# Mutating a nanobody against PTS sugar transporter subunit IIA

The nanobody covers a patch of helices and loops on subunit IIA of a Bacillota PTS sugar transporter, where leucines and a tyrosine lie beside histidines. All structures and binding effects here are computed, not measured.

Target: MLSDYFTENSVNLDVPANSPEEAIECAGRILVKEHKVAKPYVESMIENYHKLGSYIVIAPNIAMPHAAPGDYVYTPCVSFVRLSSPICFNHPTNDPVRFVFAVGARTGLAHLSMLKDLSKFLMNSENIETLSEIHSNSEFISLLKKGGKENEGD

Starting nanobody: QVQLVETGGGLVQTGGSLRLSCKASGRSISIYNMGWFRQAPGKERDFVAKISAVDGSTTYADSVKGRFTISRDNASNMVYLLMNNLKPEDTAVYYCAAGDPAYMYQVPPPVFEYWGQGTQVTVSS

Predicted starting complex, target first:
Amino acid sequence: MLSDYFTENSVNLDVPANSPEEAIECAGRILVKEHKVAKPYVESMIENYHKLGSYIVIAPNIAMPHAAPGDYVYTPCVSFVRLSSPICFNHPTNDPVRFVFAVGARTGLAHLSMLKDLSKFLMNSENIETLSEIHSNSEFISLLKKGGKENEGD
Amino acid sequence: QVQLVETGGGLVQTGGSLRLSCKASGRSISIYNMGWFRQAPGKERDFVAKISAVDGSTTYADSVKGRFTISRDNASNMVYLLMNNLKPEDTAVYYCAAGDPAYMYQVPPPVFEYWGQGTQVTVSS
């Protein structure tokens, strides 16, 4: 369940950022603050972006920063940041980025499982449209539960 | 770290068939997008085929569509490329590749992080 990775503390709306590195750091700091990852994981995500560039922009307007699964991740986790203004990650077709989902996984199996759940949510264009319109962290959590409605609730 | 070793290359006549194998070690292939690329002499490395870890979907270069089939066997940690109706222009070194499943949504060419040494396929006329 995608909603199992989020609380209201996993979400920051209308976050200012002036660069891809700042956006990644904002999303990663949530995971650190929630004690889901060690501080060096954030630097690993930025390093991965420097290595791979815009490939972390996985869909129109959406970046998914992450680093290799490993011991810096204590618990499988996702954070969500909506940027106050979209910024370019230099992706040829998916820029600008407004929505950032930082992902942490301890194992490759956990990483793949989280991607499957996140992909189901993101493939629904109505969910993406609603991300621009929500006003509170609780509305985000509610959207995740609706988007994952193949389950018996949460 | 995943390590990839290709086998099954060789010399084959035009119209023939060949199956390439890629043995992975170190990590399970179930957690990676897997793909095949090829490089002909004097040319850039070209995408051939990939299979997604997320949903099992396959993608092929137009030049091989209908003739080549990528498959995976997670239990044996193997990836295969079945090549039918081979043509001289298929002559190349073929590389197995593994990459982060998140990159499945990227505009081609797909990004892969781990590569084998390659196996030579030569198609004679």
């Amino acid at each position: 369940m995608l909603s199992d990775y989020f609380t209201e503390n996993s979400v920051n709306l209308d976050v200012p950022a002036n660069s891809p590195e700042e956006a990644i750091e904002c999303a990663g700091r949530i995971l650190v603050k929630e004690h889901k990852v060690a501080k060096p994981y954030v630097e690993s995500m930025i390093e991965n972006y420097h290595k791979l560039g815009s490939y972390i922009v996985i869909a129109p307007n959406i970046a998914m920063p992450h680093a290799a699964p490993g011991d810096y991740v204590y618990t499988p986790c996702v954070s969500f940041v909506r940027l106050s203004s979209p910024i370019c990650f230099n992706h040829p077709t998916n820029d600008p980025v407004r929505f950032v989902f930082a992902v942490g996984a301890r194992t490759g199996l956990a990483h793949l499982s989280m991607l499957k759940d996140l992909s189901k949510f993101l493939m629904n264009s109505e969910n993406i449209e609603t991300l621009s319109e929500i006003h509170s962290n609780s509305e985000f959590i509610s959207l995740l539960k609706k988007g994952g409605k193949e389950n018996e609730g949460d | 770290q995943v390590q990839l070793v290709e086998t099954g290359g060789g010399l084959v006549q035009t119209g023939g068939s060949l199956r390439l194998s890629c043995k992975a070690s170190g990590r399970s292939i179930s957690i990676y997008n897997m793909g095949w690329f090829r490089q002909a002499p004097g040319k850039e490395r070209d995408f051939v085929a990939k299979i997604s870890a997320v949903d099992g979907s396959t993608t092929y270069a137009d030049s091989v569509k209908g003739r080549f089939t990528i498959s995976r066997d997670n239990a044996s940690n193997m990836v295969y490329l079945l090549m039918n109706n081979l043509k001289p222009e298929d002559t190349a070194v073929y590389y197995c590749a593994a990459g982060d499943p998140a990159y499945m949504y990227q505009v081609p060419p797909p990004v892969f992080e781990y590569w084998g040494q390659g196996t030579q396929v030569t198609v004679s006329s």

Numbering runs sequentially along each chain, without an antibody scheme. Every mutation is made in the nanobody, on the best design so far.

## Step 1: I31F, A53F and V54Q

Ile31 in CDR1 rests on target Gly108 and Leu109. In CDR2, Ala53 grazes target Leu112 and Lys116, and Val54 meets Lys116. Is this variant predicted to be a poorer binder?

Result: Yes, far poorer, with no reliable placement. The rings may crowd the interface, but no single mutation can be blamed.

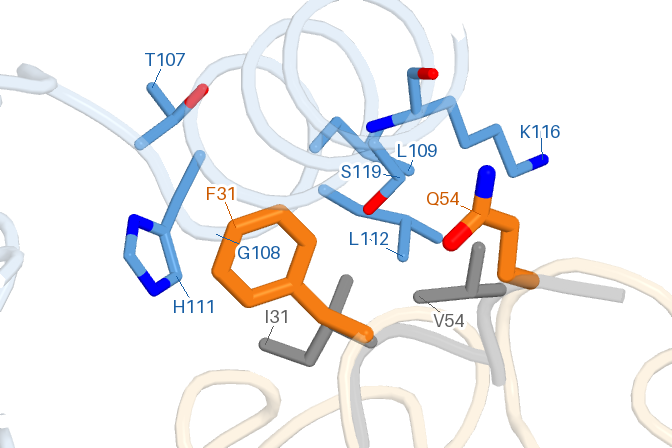
I31F and V54Q overlaid on the earlier pose near target Leu109 and Lys116, with old side chains gray, new ones orange and target residues blue. Here and below, any dashes link polar atoms that lie close in one sampled model; the discussion ignores those that don't recur across predictions.

## Step 2: A53S

Ala53 sits at the edge of target Leu112 and Lys116. Does predicted binding drop with serine?

Result: Yes, sharply, and the pose becomes uncertain. A hydroxyl may suit this nonpolar spot badly, though such faint contacts hardly explain the loss.

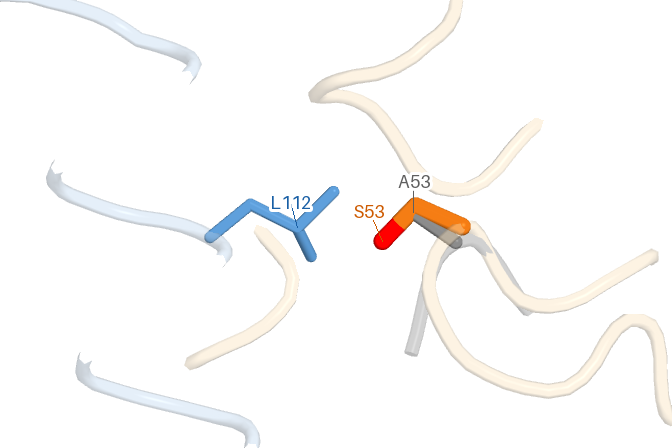
A53S overlaid on the earlier pose beside target Leu112.

## Step 3: Y105W

Tyr105 in CDR3 lies against target Ile58 and Ser119, hydrogen-bonding to the serine. Does tryptophan loosen the predicted hold?

Result: No, the hold becomes firmer, and Y105W is carried forward. Trp105 keeps Ile58 but loses Ser119, while nanobody Asp100 stops packing on target His66. The broader ring may cover Ile58 better, although the contacts show no gain.

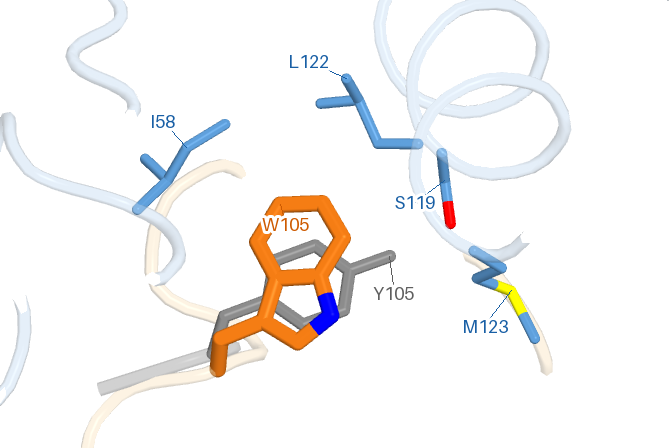
Y105W near target Ile58 and Ser119.

## Step 4: I31R, Q106D and P109T

Ile31 touches target Gly108 and Leu109. In CDR3, Gln106 packs on target Tyr55 and hydrogen-bonds to His91 and the Tyr55 and Val57 backbone, while Pro109 brushes Tyr55. Would the model prefer this variant?

Result: No, it strongly prefers the best design so far and finds no convincing pose. Added charge at 31, shorter reach at 106 or a looser loop could each contribute.

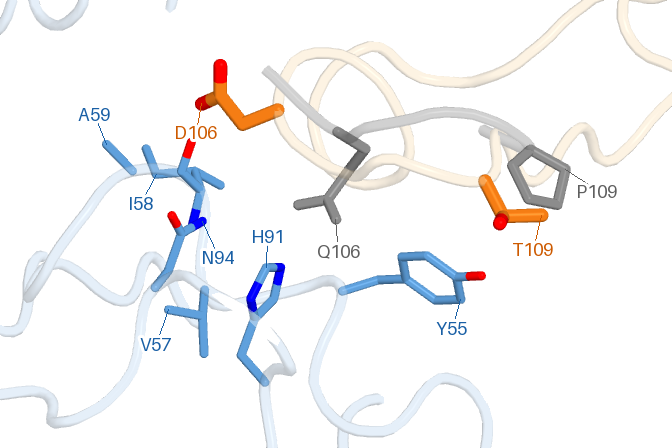
Q106D and P109T overlaid on the earlier pose near target Tyr55 and His91.

## Step 5: D100E

Asp100 in CDR3 hydrogen-bonds to target His66 and His111. How does glutamate stack up on predicted binding?

Result: Far behind, without a dependable pose. The charge is unchanged, so the extra carbon probably pushes the carboxylate out of position.

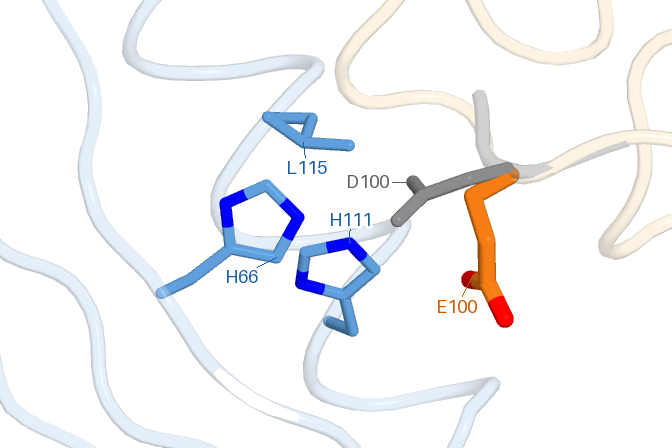
D100E overlaid on the earlier pose near target His66 and His111.

## Step 6: A102P, Y103L and V111A

In CDR3, Ala102 contacts target Leu115. Tyr103 and Val111 both meet target Leu52 and Tyr55, and Tyr103 also reaches His66. How is this variant expected to bind?

Result: Much more weakly, and its position is unresolved. Proline may distort the loop and the smaller side chains may leave gaps, but these effects cannot be separated.

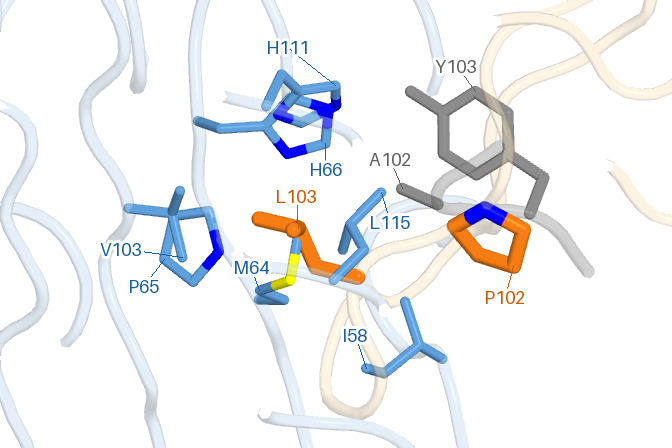
A102P and Y103L overlaid on the earlier pose near target His66 and Leu115.

## Step 7: V54I

Val54 leans on target Lys116. Is the isoleucine variant a poorer binder in the model?

Result: No, about equivalent, so valine stays. Ile54 also reaches target Leu115, but that contact apparently adds little.

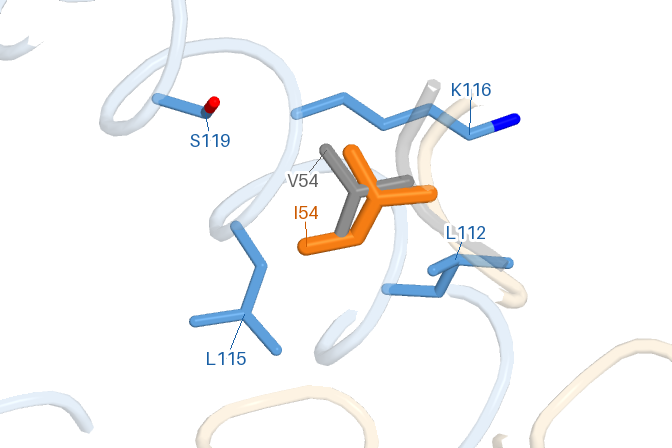
V54I near target Leu115 and Lys116.

## Step 8: S30L

Ser30 in CDR1 only skims target Leu112. Does computed binding drop with leucine?

Result: Yes, steeply, leaving no trustworthy pose. A greasy side chain may disturb this loop, but the contacts offer no explanation.

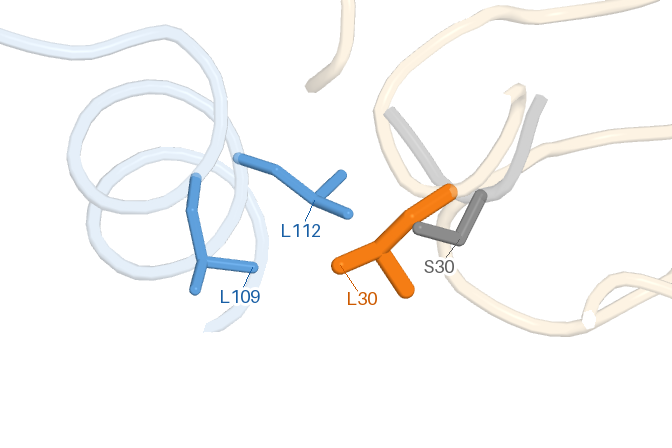
S30L overlaid on the earlier pose near target Leu109 and Leu112.

## Step 9: V54I, Q106E and V107T

Val54 touches target Lys116, and Gln106 engages target Tyr55, Val57 and His91. Val107 in CDR3 has no lasting contact. Do these mutations reduce the predicted hold?

Result: No, it strengthens, and all three are kept. Ile54 adds target Leu115, Glu106 keeps only the Tyr55 packing, and nanobody Thr107 grazes Tyr55. CDR1 gains contacts with the target's own Thr107, while CDR3 loses some with His66, Leu115 and Tyr55. V54I alone was neutral, which hints at the CDR3 pair without isolating either.

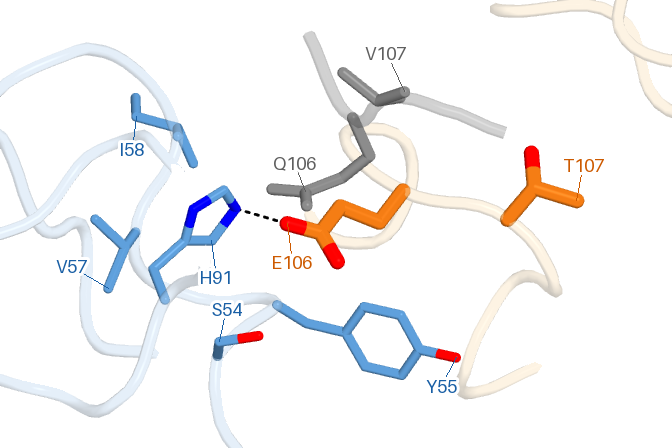
Q106E and V107T near target Tyr55 and His91.

## Step 10: P108G

Pro108 in CDR3 makes a backbone hydrogen bond to target Tyr55. Would the glycine variant be preferred for predicted binding?

Result: Yes, and it becomes the best design so far. Gly108 hardly meets Tyr55, and CDR1 lets go of target Thr107. However, nanobody Asp100 regains its bond to target His66, Ala102 returns to Leu115, and Tyr103 gains Ile56. Flexibility may let CDR3 settle better.

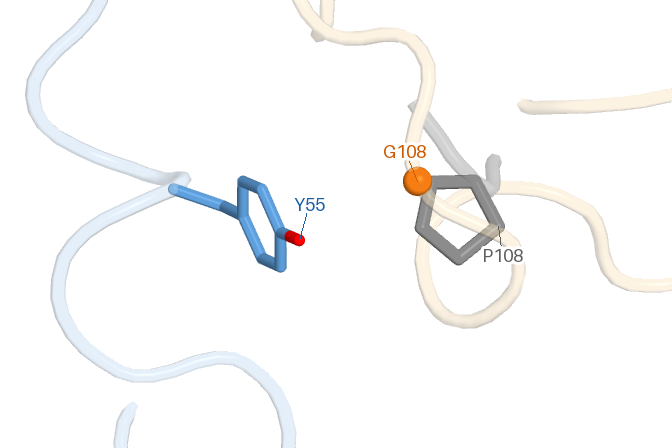
P108G beside target Tyr55.

## Step 11: S30D

Ser30 still brushes target Leu112. How does aspartate compare on predicted binding?

Result: Roughly level, so serine stays. Asp30 makes the same faint contact. Given the loss with leucine, this position seems to favor small polar residues.

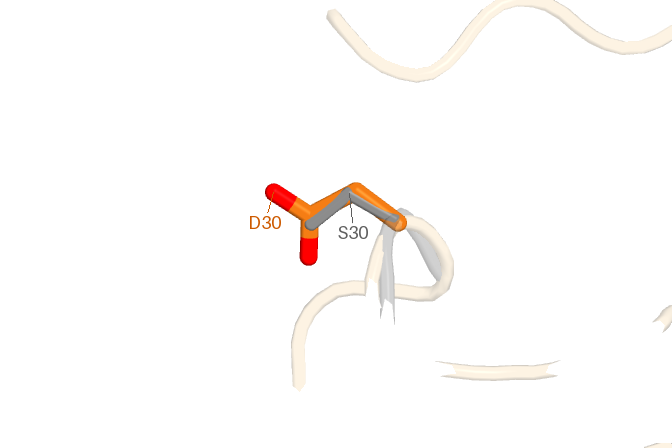
S30D, with no target residue close enough to draw.

## Step 12: Y103H

Tyr103 now hydrogen-bonds to target Asn48 and nestles against Leu52, Tyr55, Ile56 and His66. How is the histidine variant expected to bind?

Result: Far more weakly, with no settled pose. The smaller, more polar ring probably cannot both fill the site and reach Asn48.

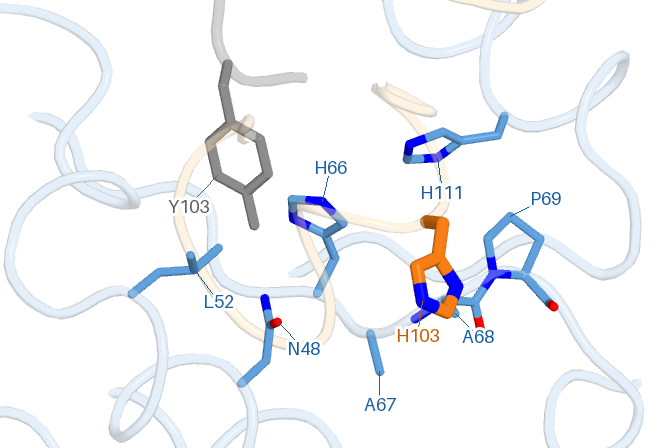
Y103H overlaid on the earlier pose near target Asn48, Leu52 and His66.

## Step 13: Y103V

Tyr103 spans the target from Asn48 and Leu52 to Tyr55, Ile56 and His66. Is the valine variant predicted to be a poorer binder?

Result: Yes, much poorer. Val103 retains only Tyr55, and nanobody Asp100 and Pro101 lose target His111. As with histidine and leucine, tyrosine's size and hydroxyl are missing, so hydrophobicity alone seems insufficient.

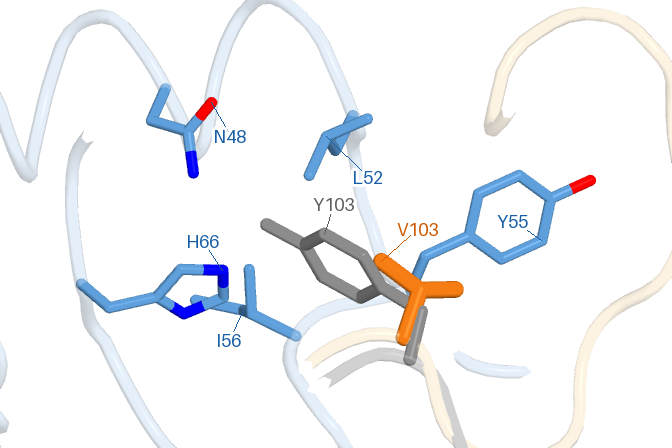
Y103V near target Asn48, Leu52 and Tyr55.

## Step 14: D100H

Asp100 bridges target His66 and His111. Does modelled binding drop with histidine?

Result: Yes, heavily. His100 packs on His66 but makes neither hydrogen bond. Nanobody Pro101 loses target His111, although Tyr103 gains a bond to His66. Together with D100E, this suggests a need for a short carboxylate.

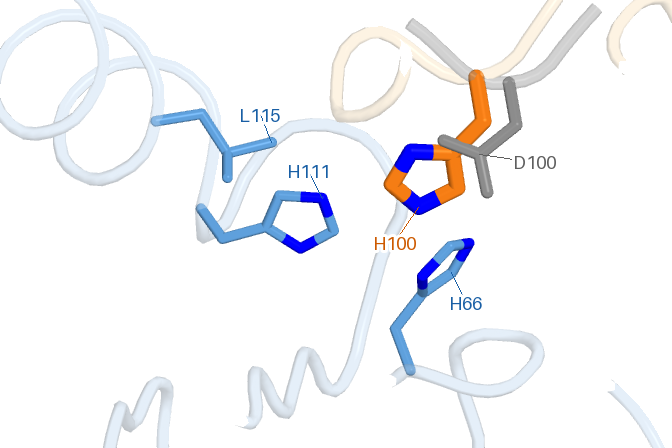
D100H near target His66 and His111.

## Step 15: E106L

Glu106 lies on target Tyr55 and, in this design, hydrogen-bonds to His91. Does leucine weaken the predicted hold?

Result: Yes, greatly. Leu106 keeps Tyr55 and adds Ile58 but loses His91. Nanobody Met104 and Trp105 gain packing, while Ile31 loses target Leu109, and Asp100 and Pro101 lose His111. A long polar side chain, like glutamine or glutamate, may keep the loop aligned.

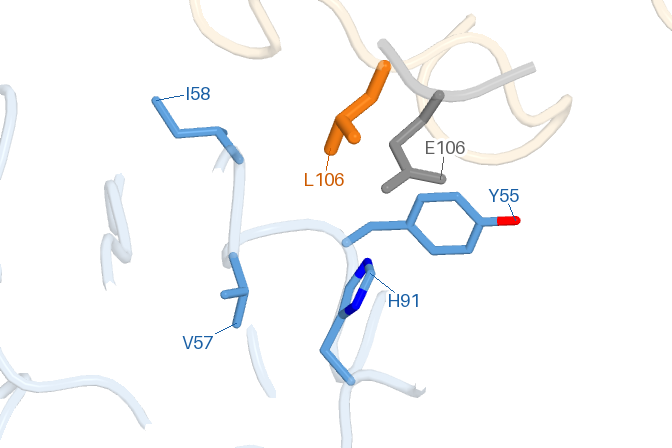
E106L near target Tyr55, Ile58 and His91.

## The best design

The step 10 design is best overall, carrying V54I, Y105W, Q106E, V107T and P108G. It is predicted to bind far better than the start, with moderate confidence in its interface.

Final nanobody: QVQLVETGGGLVQTGGSLRLSCKASGRSISIYNMGWFRQAPGKERDFVAKISAIDGSTTYADSVKGRFTISRDNASNMVYLLMNNLKPEDTAVYYCAAGDPAYMWETGPPVFEYWGQGTQVTVSS

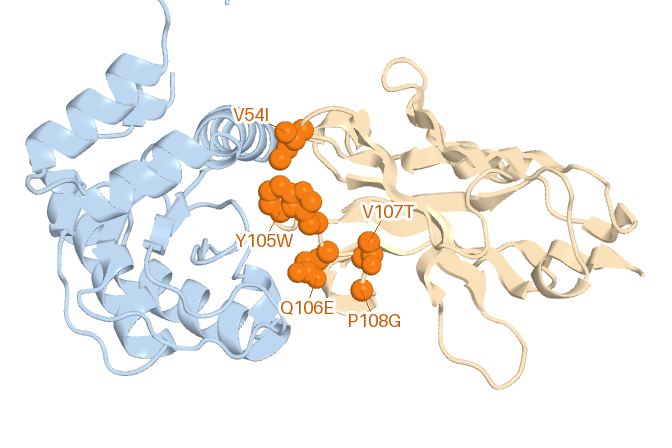
The final complex, with the target pale blue, the nanobody pale orange and mutated side chains as orange spheres.

## What this target wants

CDR3 carries most of the interface. The predictions favor a short acid, Asp100, between target His66 and His111, and a large aromatic with a hydroxyl, Tyr103, among target Asn48, Leu52, Tyr55 and Ile56. They also favor tryptophan at 105 against target Ile58, a long polar residue at 106 near Tyr55 and His91, and flexible glycine at 108.

Nonpolar nanobody residues complete the modelled fit: Pro101 and Ala102 on target Leu115, Pro110 and Val111 on Tyr55, Ile31 on Leu109, and valine or isoleucine at 54 on Lys116.

The predictions disfavor enlarging nanobody Asp100, shrinking Tyr103, putting leucine at 30 or 106, and replacing Ala53 even with serine.